Engineer: The target is a bacterial zinc-dependent peptidase: MLTEENKICVYLIGEKDSTLVKDQLPGLESIFNRKIKVDKLEMDLNFAYHPRREQYHSSAILEKLKTMKSKECERLLAIVGVDLYVPELNFVFGEADFQTKVAVVSITRLGQEFYGLPENKLLFLERVKKEVVHELGHTYGLPHCPDPGCVMHFSNSLRDTDLKSYFFCVNCKKKLKLKDR

The starting minibinder is: MREGLYRHGVRRPTPEERERIRALARELKDRPPDERRRLIAENRELLANIGDPDDPELRYPALV

Here is the predicted structure of the unmutated complex.
């Protein structure tokens, strides 16, 4: 029996800058030694909406993504243009499930314009790459890293994100190679 | 919460942070655009912990 193709599938759900994001994601293939396939997807997220918070429950979105994961996708990551939450936090940049190999990333708070600041597309795209690599790292079982320069470092603010790179540190790279199986 | 879930996000604000956010929100309401931008940039980390998610008046973007 042929084995399933090992690729990372990324869905852009309602993302307004989808062409710019789509162009940046194949550059991440060498980090994971995997092909990255990026497609746009129209999906109604109202099932996850919390009216009082005006946010979307990221765990509910993950459960939906689990049902959509095809055989060709070793991992599935959705990029959404809506603000995400879990009850314990003010908001989340993303959430990942190691067991099901699905993740979700919100770009809503990564743009300067969300904060009333002048647009900066380069900074936005760097932040998107960092969050995408971070959540994909979790789907490989990597925990948060204490090294503030590592993409796996926990960001409790955008400043933390801006200080780290989108690369794994040496220790996380070693862990990733052991978990690649 | 089941094993293998990883959350990456910003904690809820402390009472002190809520007070500072409220003070900043009052200041921002009447400021011209250039000054508003400067204040936002100076307070980026505080604004990243914006609001009380259970209080619509303290939730970003209501703060700005």
């Amino acid at each position: 029996m042929l084995t399933e193709e090992n690729k990372i599938c990324v869905y852009l759900i309602g993302e307004k800058d989808s062409t710019l994001v789509k162009d940046q994601l194949p550059g991440l293939e060498s980090i994971f030694n995997r092909k990255i396939k990026v497609d746009k997807l129209e999906m109604d997220l109202n099932f996850a909406y919390h009216p009082r918070r005006e946010q979307y429950h990221s765990s509910a979105i993950l459960e939906k993504l689990k049902t959509m994961k095809s055989k060709e996708c070793e991992r599935l990551l959705a990029i959404v243009g809506v603000d995400l939450y879990v009850p314990e936090l003010n908001f989340v940049f993303g959430e990942a499930d190691f067991q099901t190999k699905v993740a979700v990333v919100s770009i809503t708070r990564l743009g300067q314009e969300f904060y009333g600041l002048p647009e900066n597309k380069l900074l936005f795209l760097e932040r998107v790459k960092k969050e995408v690599v971070h959540e994909l790292g979790h789907t490989y079982g990597l925990p948060h890293c204490p090294d503030p320069g590592c993409v796996m470092h926990f960001s409790n603010s955008l400043r933390d994100t801006d200080l780290k790179s989108y690369f794994f540190c040496v220790n996380c790279k070693k862990k990733l190679k052991l978990k690649d199986r | 919460m089941r094993e293998g879930l990883y959350r990456h996000g910003v904690r809820r604000p402390t009472p002190e942070e809520r007070e500072r956010i409220r003070a900043l929100a009052r200041e921002l309401k009447d400021r011209p655009p250039d000054e508003r931008r400067r204040l936002i940039a100076e307070n980026r980390e505080l604004l990243a912990n914006i609001g009380d998610p259970d209080d619509p008046e303290l939730r970003y973007p209501a703060l700005v």

Analyst: Every structure and binding outcome here is a computed prediction, not a measurement.

Engineer: Take binder mutations R38A and P53E. Arg38 has no steady contact, and Pro53 rests against the target's Arg53 and Asn90. Is the pair predicted to strengthen binding?

Analyst: No, predicted binding weakens. Neither new residue holds the target, and the binder's second helix loses contact with target Leu117. Removing proline may loosen its loop.

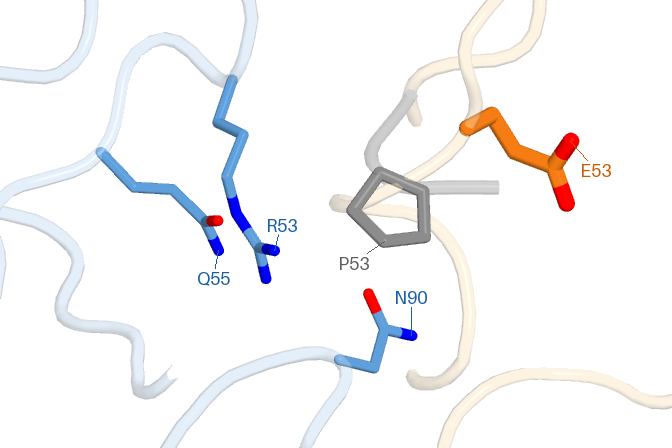
P53E near target Arg53, Gln55 and Asn90, with the old side chain gray, the new one orange and target residues blue. Dashes in these pictures mark polar contacts in a single prediction; the discussion ignores those that don't recur across predictions.

Engineer: Up, down or flat for L46F, P53E and D54E? Leu46 has no steady contact, and Asp54's backbone hydrogen-bonds to target Arg52.

Analyst: Flat, as modelled. Glu53 forms a salt bridge with target Arg109 but approaches the acidic Asp83, so the effects may cancel. Glu54 touches target Arg53, and Phe46 stays unengaged.

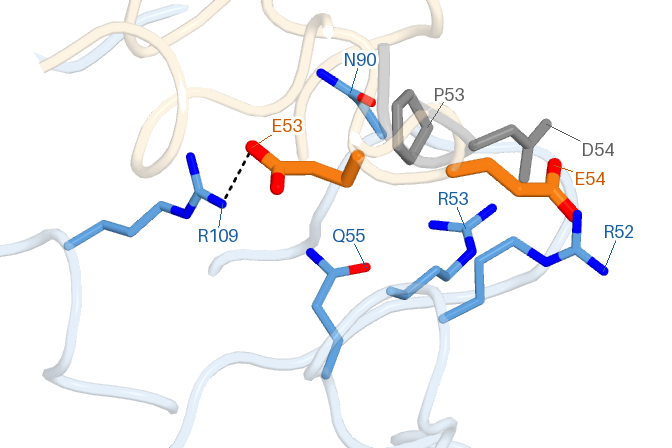
P53E and D54E near target Arg52, Arg53 and Arg109.

Engineer: Is binding expected to improve with I40V, R44Q and A48V? Ile40 touches target Tyr115 and Leu117, Arg44 sits near the like-charged Arg127, and Ala48 touches Ser157.

Analyst: Yes, greatly, in the prediction, making this the best design so far. Val40 keeps its partners, Gln44 hydrogen-bonds to target Leu158's backbone, and Val48 reaches Phe91 and Phe93. Added hydrophobic contact and less repulsion could both contribute.

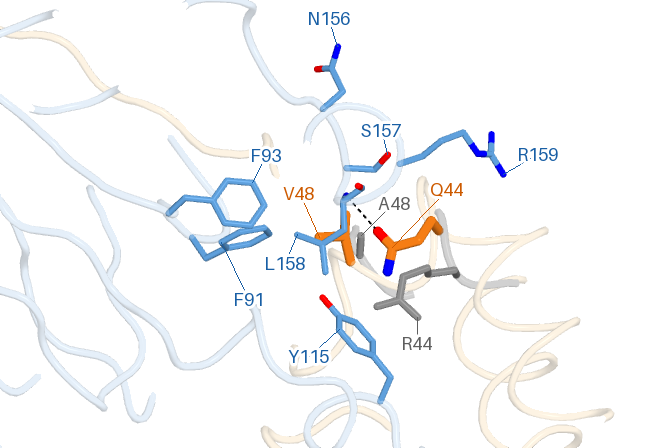
A48V and R44Q near target Phe91, Phe93 and Leu158.

Engineer: How would you describe the impact of Q44R and D54E? Gln44 holds target Leu158, while Asp54 now only grazes Arg52.

Analyst: Negative, by prediction. Glu54 gains a salt bridge with target Arg53, but the Leu158 bond goes and Val48 leaves both phenylalanines, which probably costs more.

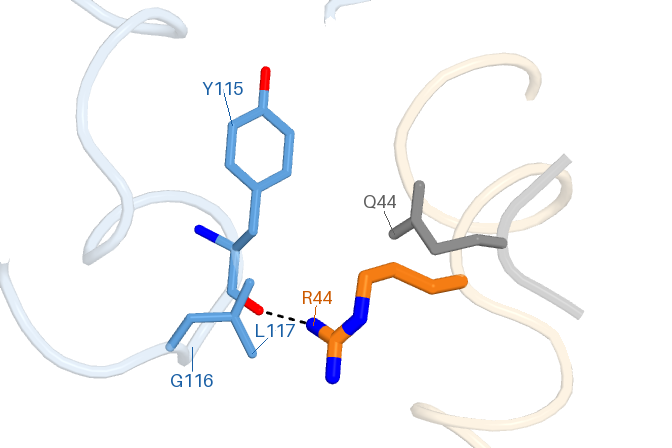
Q44R near target Tyr115 and Leu117, with the old binder laid onto the new pose.

Engineer: Do Y6A, V10I, R12W and I50Y strengthen the modelled hold? On the target, Tyr6 touches His138 and Pro143, Val10 pairs with Asn90 and Phe91, Arg12 bonds to Pro87's backbone, and Ile50 touches Phe114.

Analyst: No, predicted binding is far weaker. No reliable bound arrangement emerges, so contacts cannot identify the cause.

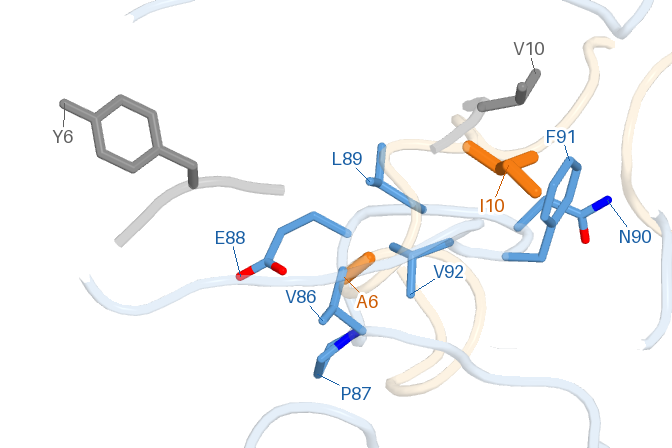
V10I and Y6A laid onto the earlier pose, with target Leu89, Asn90 and Phe91.

Engineer: Up, down or flat for V48A, P53E and D54E? Val48 lies against target Phe91 and Phe93, Pro53 against Arg52 and Arg53, and Asp54 brushes Arg52.

Analyst: Sharply down, as computed. Ala48 only skims the target, binder Gln44 loses Leu158, and neither glutamate forms a salt bridge. The helix seems to lose its seat without compensation.

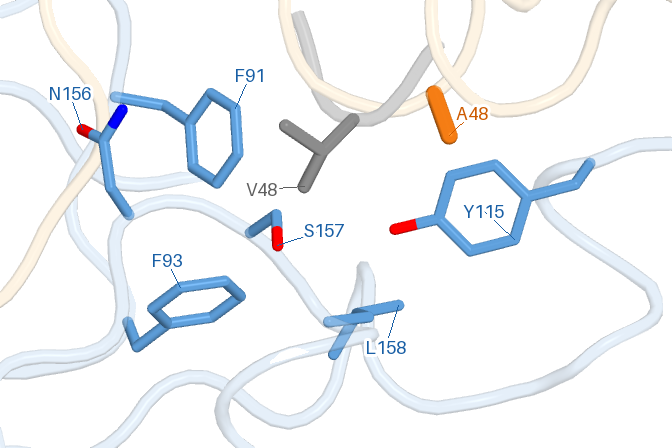
V48A near target Phe91, Phe93 and Leu158.

Engineer: Is binding expected to improve with only V48A and D54E, replacing that same valine and aspartate?

Analyst: No, it is predicted to worsen, though less severely. Ala48 again makes little contact, but Glu54 pairs with target Arg53. The comparison suggests that keeping Pro53 helps here.

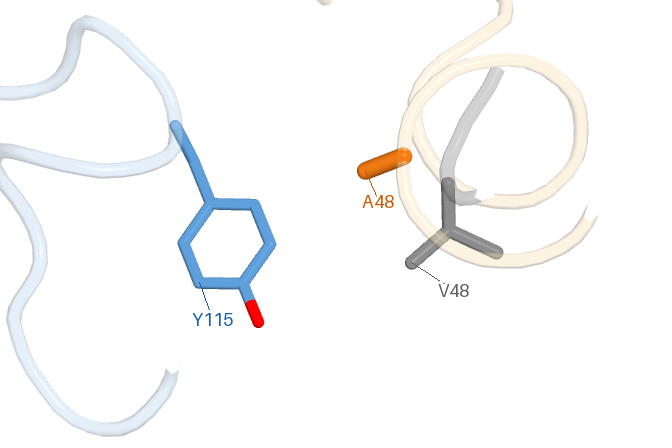
V48A near target Tyr115, with the old binder laid onto the new pose.

Engineer: What is the impact of Q44R, V48A, I50F and D54E together? Gln44 holds target Leu158, Val48 the phenylalanines and Ile50 Phe114, while Asp54 brushes Arg52.

Analyst: Positive, by prediction, and this becomes the best design so far. Arg44 bonds to target Tyr115's backbone, Ala48 nestles against Tyr115, and Glu54 engages Arg52 and Arg53. Phe50 only grazes Asn90. Three of these mutations appeared in losing mutants, so the combination may seat the helix differently.

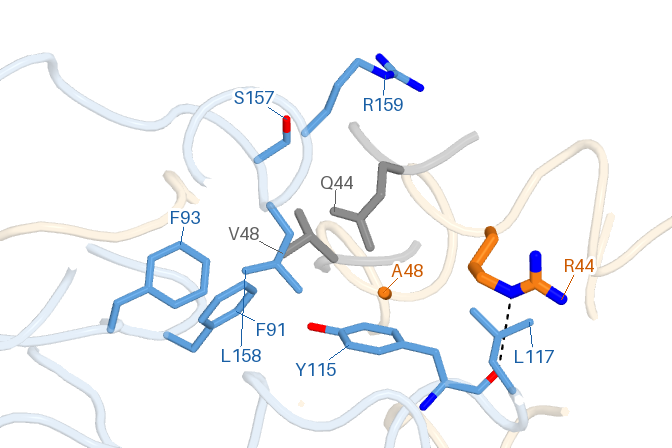
V48A and Q44R near target Phe91, Tyr115 and Leu117.

Engineer: Do R2W, G9S, R12K and F50H strengthen the modelled hold? Arg2 pairs with target Glu63, Gly9 skims the strand around Val92, Arg12 bonds to Pro87, and Phe50 grazes Asn90.

Analyst: No, predicted binding weakens. Trp2 drops the salt bridge, Lys12 disengages and His50 changes little. Ser9 bonds to target Phe91's backbone, but binder Val10 loses its backbone pairing, perhaps because serine crowds the strand.

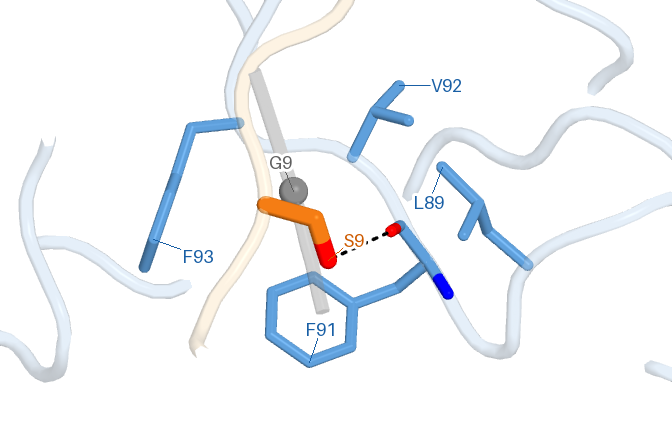
G9S near target Phe91, Val92 and Phe93.

Engineer: Up, down or flat for R12S, A48S, E54D and R59A? Arg12 holds the target's Pro87 loop, Ala48 touches Tyr115, Glu54 binds Arg52 and Arg53, and Arg59 pairs with the target's own Glu54.

Analyst: Far down, as modelled. Ser48 keeps its contacts and Asp54 its salt bridge, but Ser12 and Ala59 largely let go. Short side chains probably cannot replace arginine's reach.

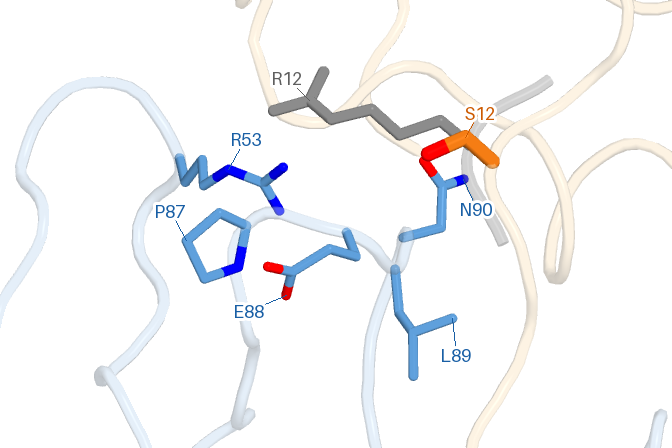
R12S near target Pro87, Glu88 and Leu89.

Engineer: Is binding expected to improve with R7L, R44K, P53V and E54L? Arg7 pairs with target Glu88 and Glu95, Arg44 bonds to Tyr115, and Pro53 and Glu54 both contact target Arg53.

Analyst: No, it is predicted to be much worse. Leu7 stays in place without the salt bridges, while Lys44, Val53 and Leu54 make little or no contact. Losing charge pairing on both acidic and basic patches is a likely cause.

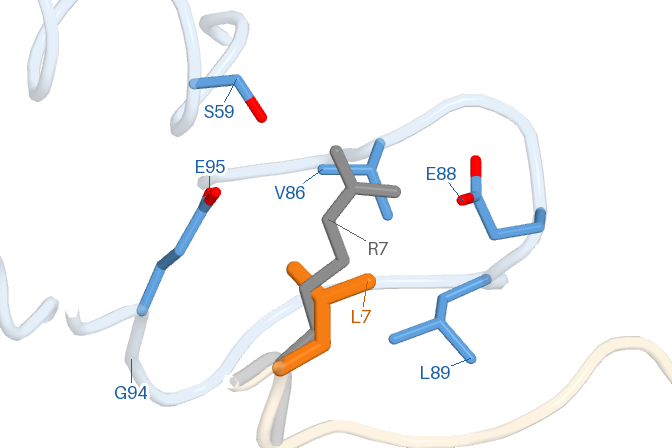
R7L near target Ser59, Glu88 and Glu95.

Engineer: How would you describe the impact of H8D and V40I? His8 bonds to target Glu131 and touches His134 and Phe154, while Val40 now has no steady contact.

Analyst: Positive, by prediction, giving a new best design so far. Asp8 keeps the backbone pairing with target Phe93 and Gly94 and hydrogen-bonds to His134, His138 and His144, probably the zinc site. A carboxylate plausibly suits that cluster despite nearby Glu135. Ile40 makes no steady contact, though an indirect contribution remains possible.

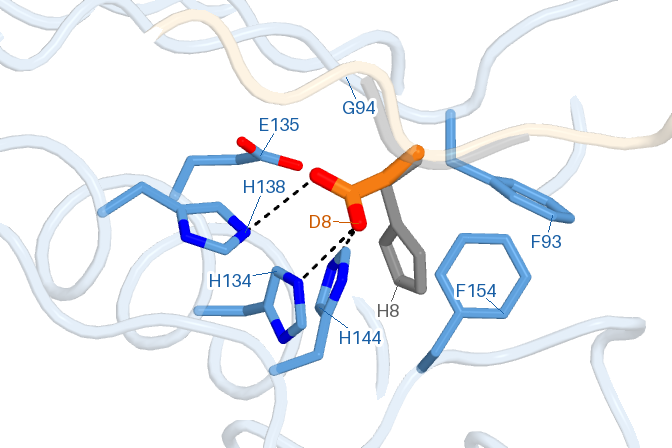
H8D near target His134, Glu135, His138 and His144.

Engineer: Do V10H and P13H strengthen the modelled hold? Val10 pairs with target Asn90 and Phe91, and Pro13 grazes Asn90.

Analyst: No, predicted binding is far weaker. His10 keeps the pairing and His13 bonds to target Asn90, so contacts explain little. Losing a strand-favoring valine and a rigid proline might destabilize this segment.

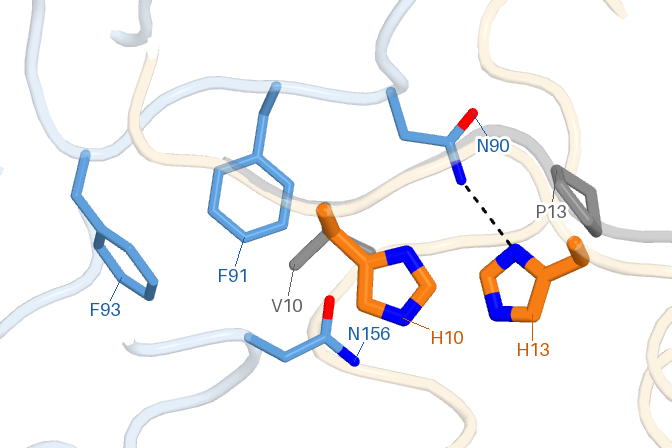
V10H and P13H near target Asn90, Phe91 and Asn156.

Engineer: Up, down or flat for G4D and R59K? Gly4 makes a backbone bond with target Phe98, and Arg59 binds target Arg52 and Glu54.

Analyst: Down, as computed. Both keep those bonds, but Asp4 sits near target Asp97, suggesting repulsion, and Lys59 fits less closely against target Glu54.

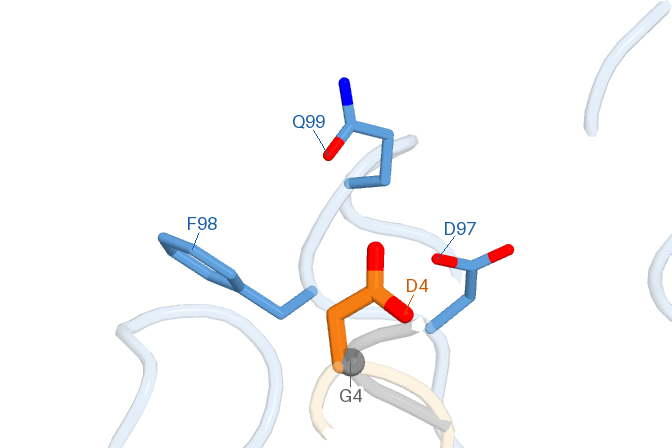
G4D near target Asp97, Phe98 and Gln99.

Engineer: Is binding expected to improve with R12L, P13Q, R44K and E45N? Arg12 and Arg44 bond to the target backbone at Pro87 and Tyr115, Pro13 grazes Asn90, and Glu45 pairs with Arg159.

Analyst: No, it is predicted to be much worse. Leu12 still touches the loop and Gln13 disengages. Both backbone-directed bonds and the salt bridge vanish, which probably accounts for the drop.

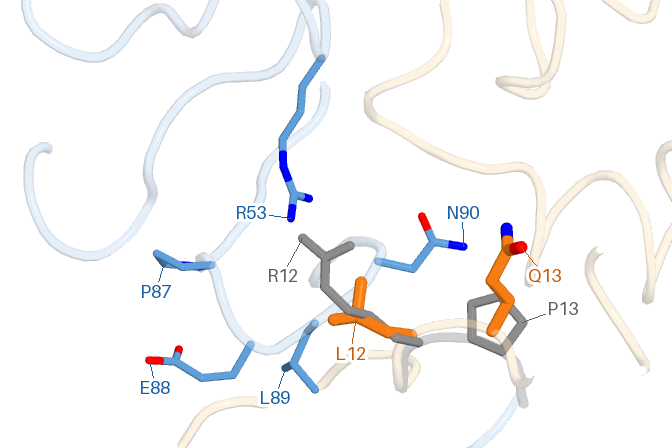
R12L and P13Q near target Pro87, Leu89 and Asn90.

Engineer: What is the impact of E3D, Y6F, A48L and E54W? Glu3 brushes target Gln99, Tyr6 touches His138 and Pro143, Ala48 touches Tyr115, and Glu54 pairs with Arg53.

Analyst: Strongly negative, by prediction. Asp3 gains a backbone bond, Phe6 keeps its contacts and Leu48 adds target Leu158. Trp54 forfeits the salt bridge, though that may not explain so large a fall.

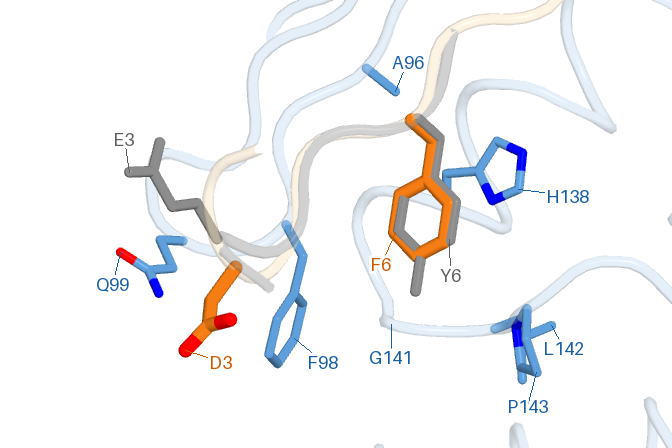
Y6F and E3D near target Gln99, His138 and Pro143.

Engineer: Do L5M, R7L, E45I and A48G strengthen the modelled hold? Leu5 touches target Asp97, Arg7 pairs with Glu88 and Glu95, Glu45 with Arg159, and Ala48 touches Tyr115.

Analyst: No, predicted binding weakens. Met5 keeps its contact, but Leu7 and Ile45 cannot form salt bridges and Gly48 loses target Tyr115. Lost charge pairing again seems likely to matter.

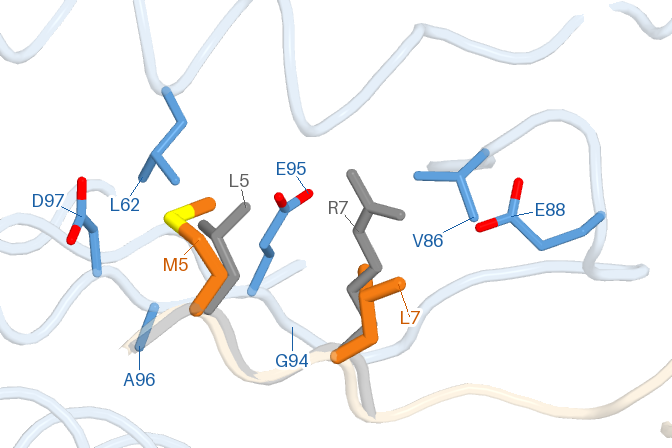
R7L and L5M near target Glu88, Glu95 and Asp97.

Engineer: Which design comes out best overall?

Analyst: The H8D and V40I mutant: MREGLYRDGVRRPTPEERERIRALARELKDRPPDERRRLIAENRELLANFGDPEDPELRYPALV

After reversions, it differs from the start only by H8D, I50F and D54E. It is predicted to bind far better, with a confidently modelled interface.

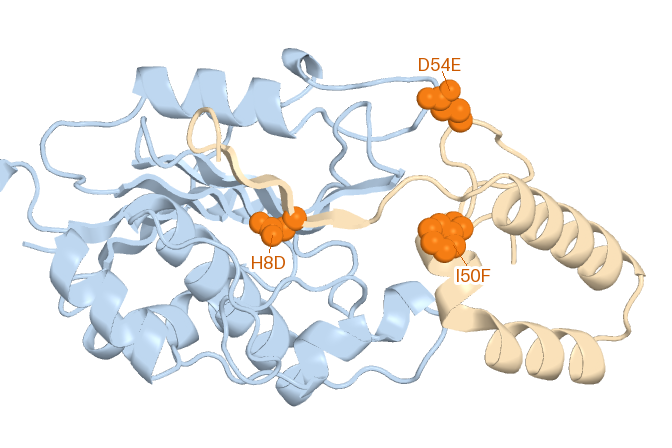
The final complex, with the target pale blue, the binder pale orange and side chains that differ from the start as orange spheres.

Engineer: What does this target want from a binder?

Analyst: The predictions favor a strand, binder residues 4 to 10, paired with the target's backbone. It carries an aromatic ring at 6, arginine at 7 for the acidic patch, aspartate at 8 for the histidines, and valine at 10.

Around it, they favor arginines at 12, 44 and 59, a small residue at 48 against target Tyr115, proline at 53, and glutamates at 45 and 54 facing target arginines. Gln44 with Val48 offers an alternative helix fit, and the value of Phe50 is unexplained.

They disfavor replacing those charge pairs with hydrophobic residues, swapping the arginines for lysine, or placing an acid beside target Asp97. Because mutations came in groups, these single-position preferences remain inferences.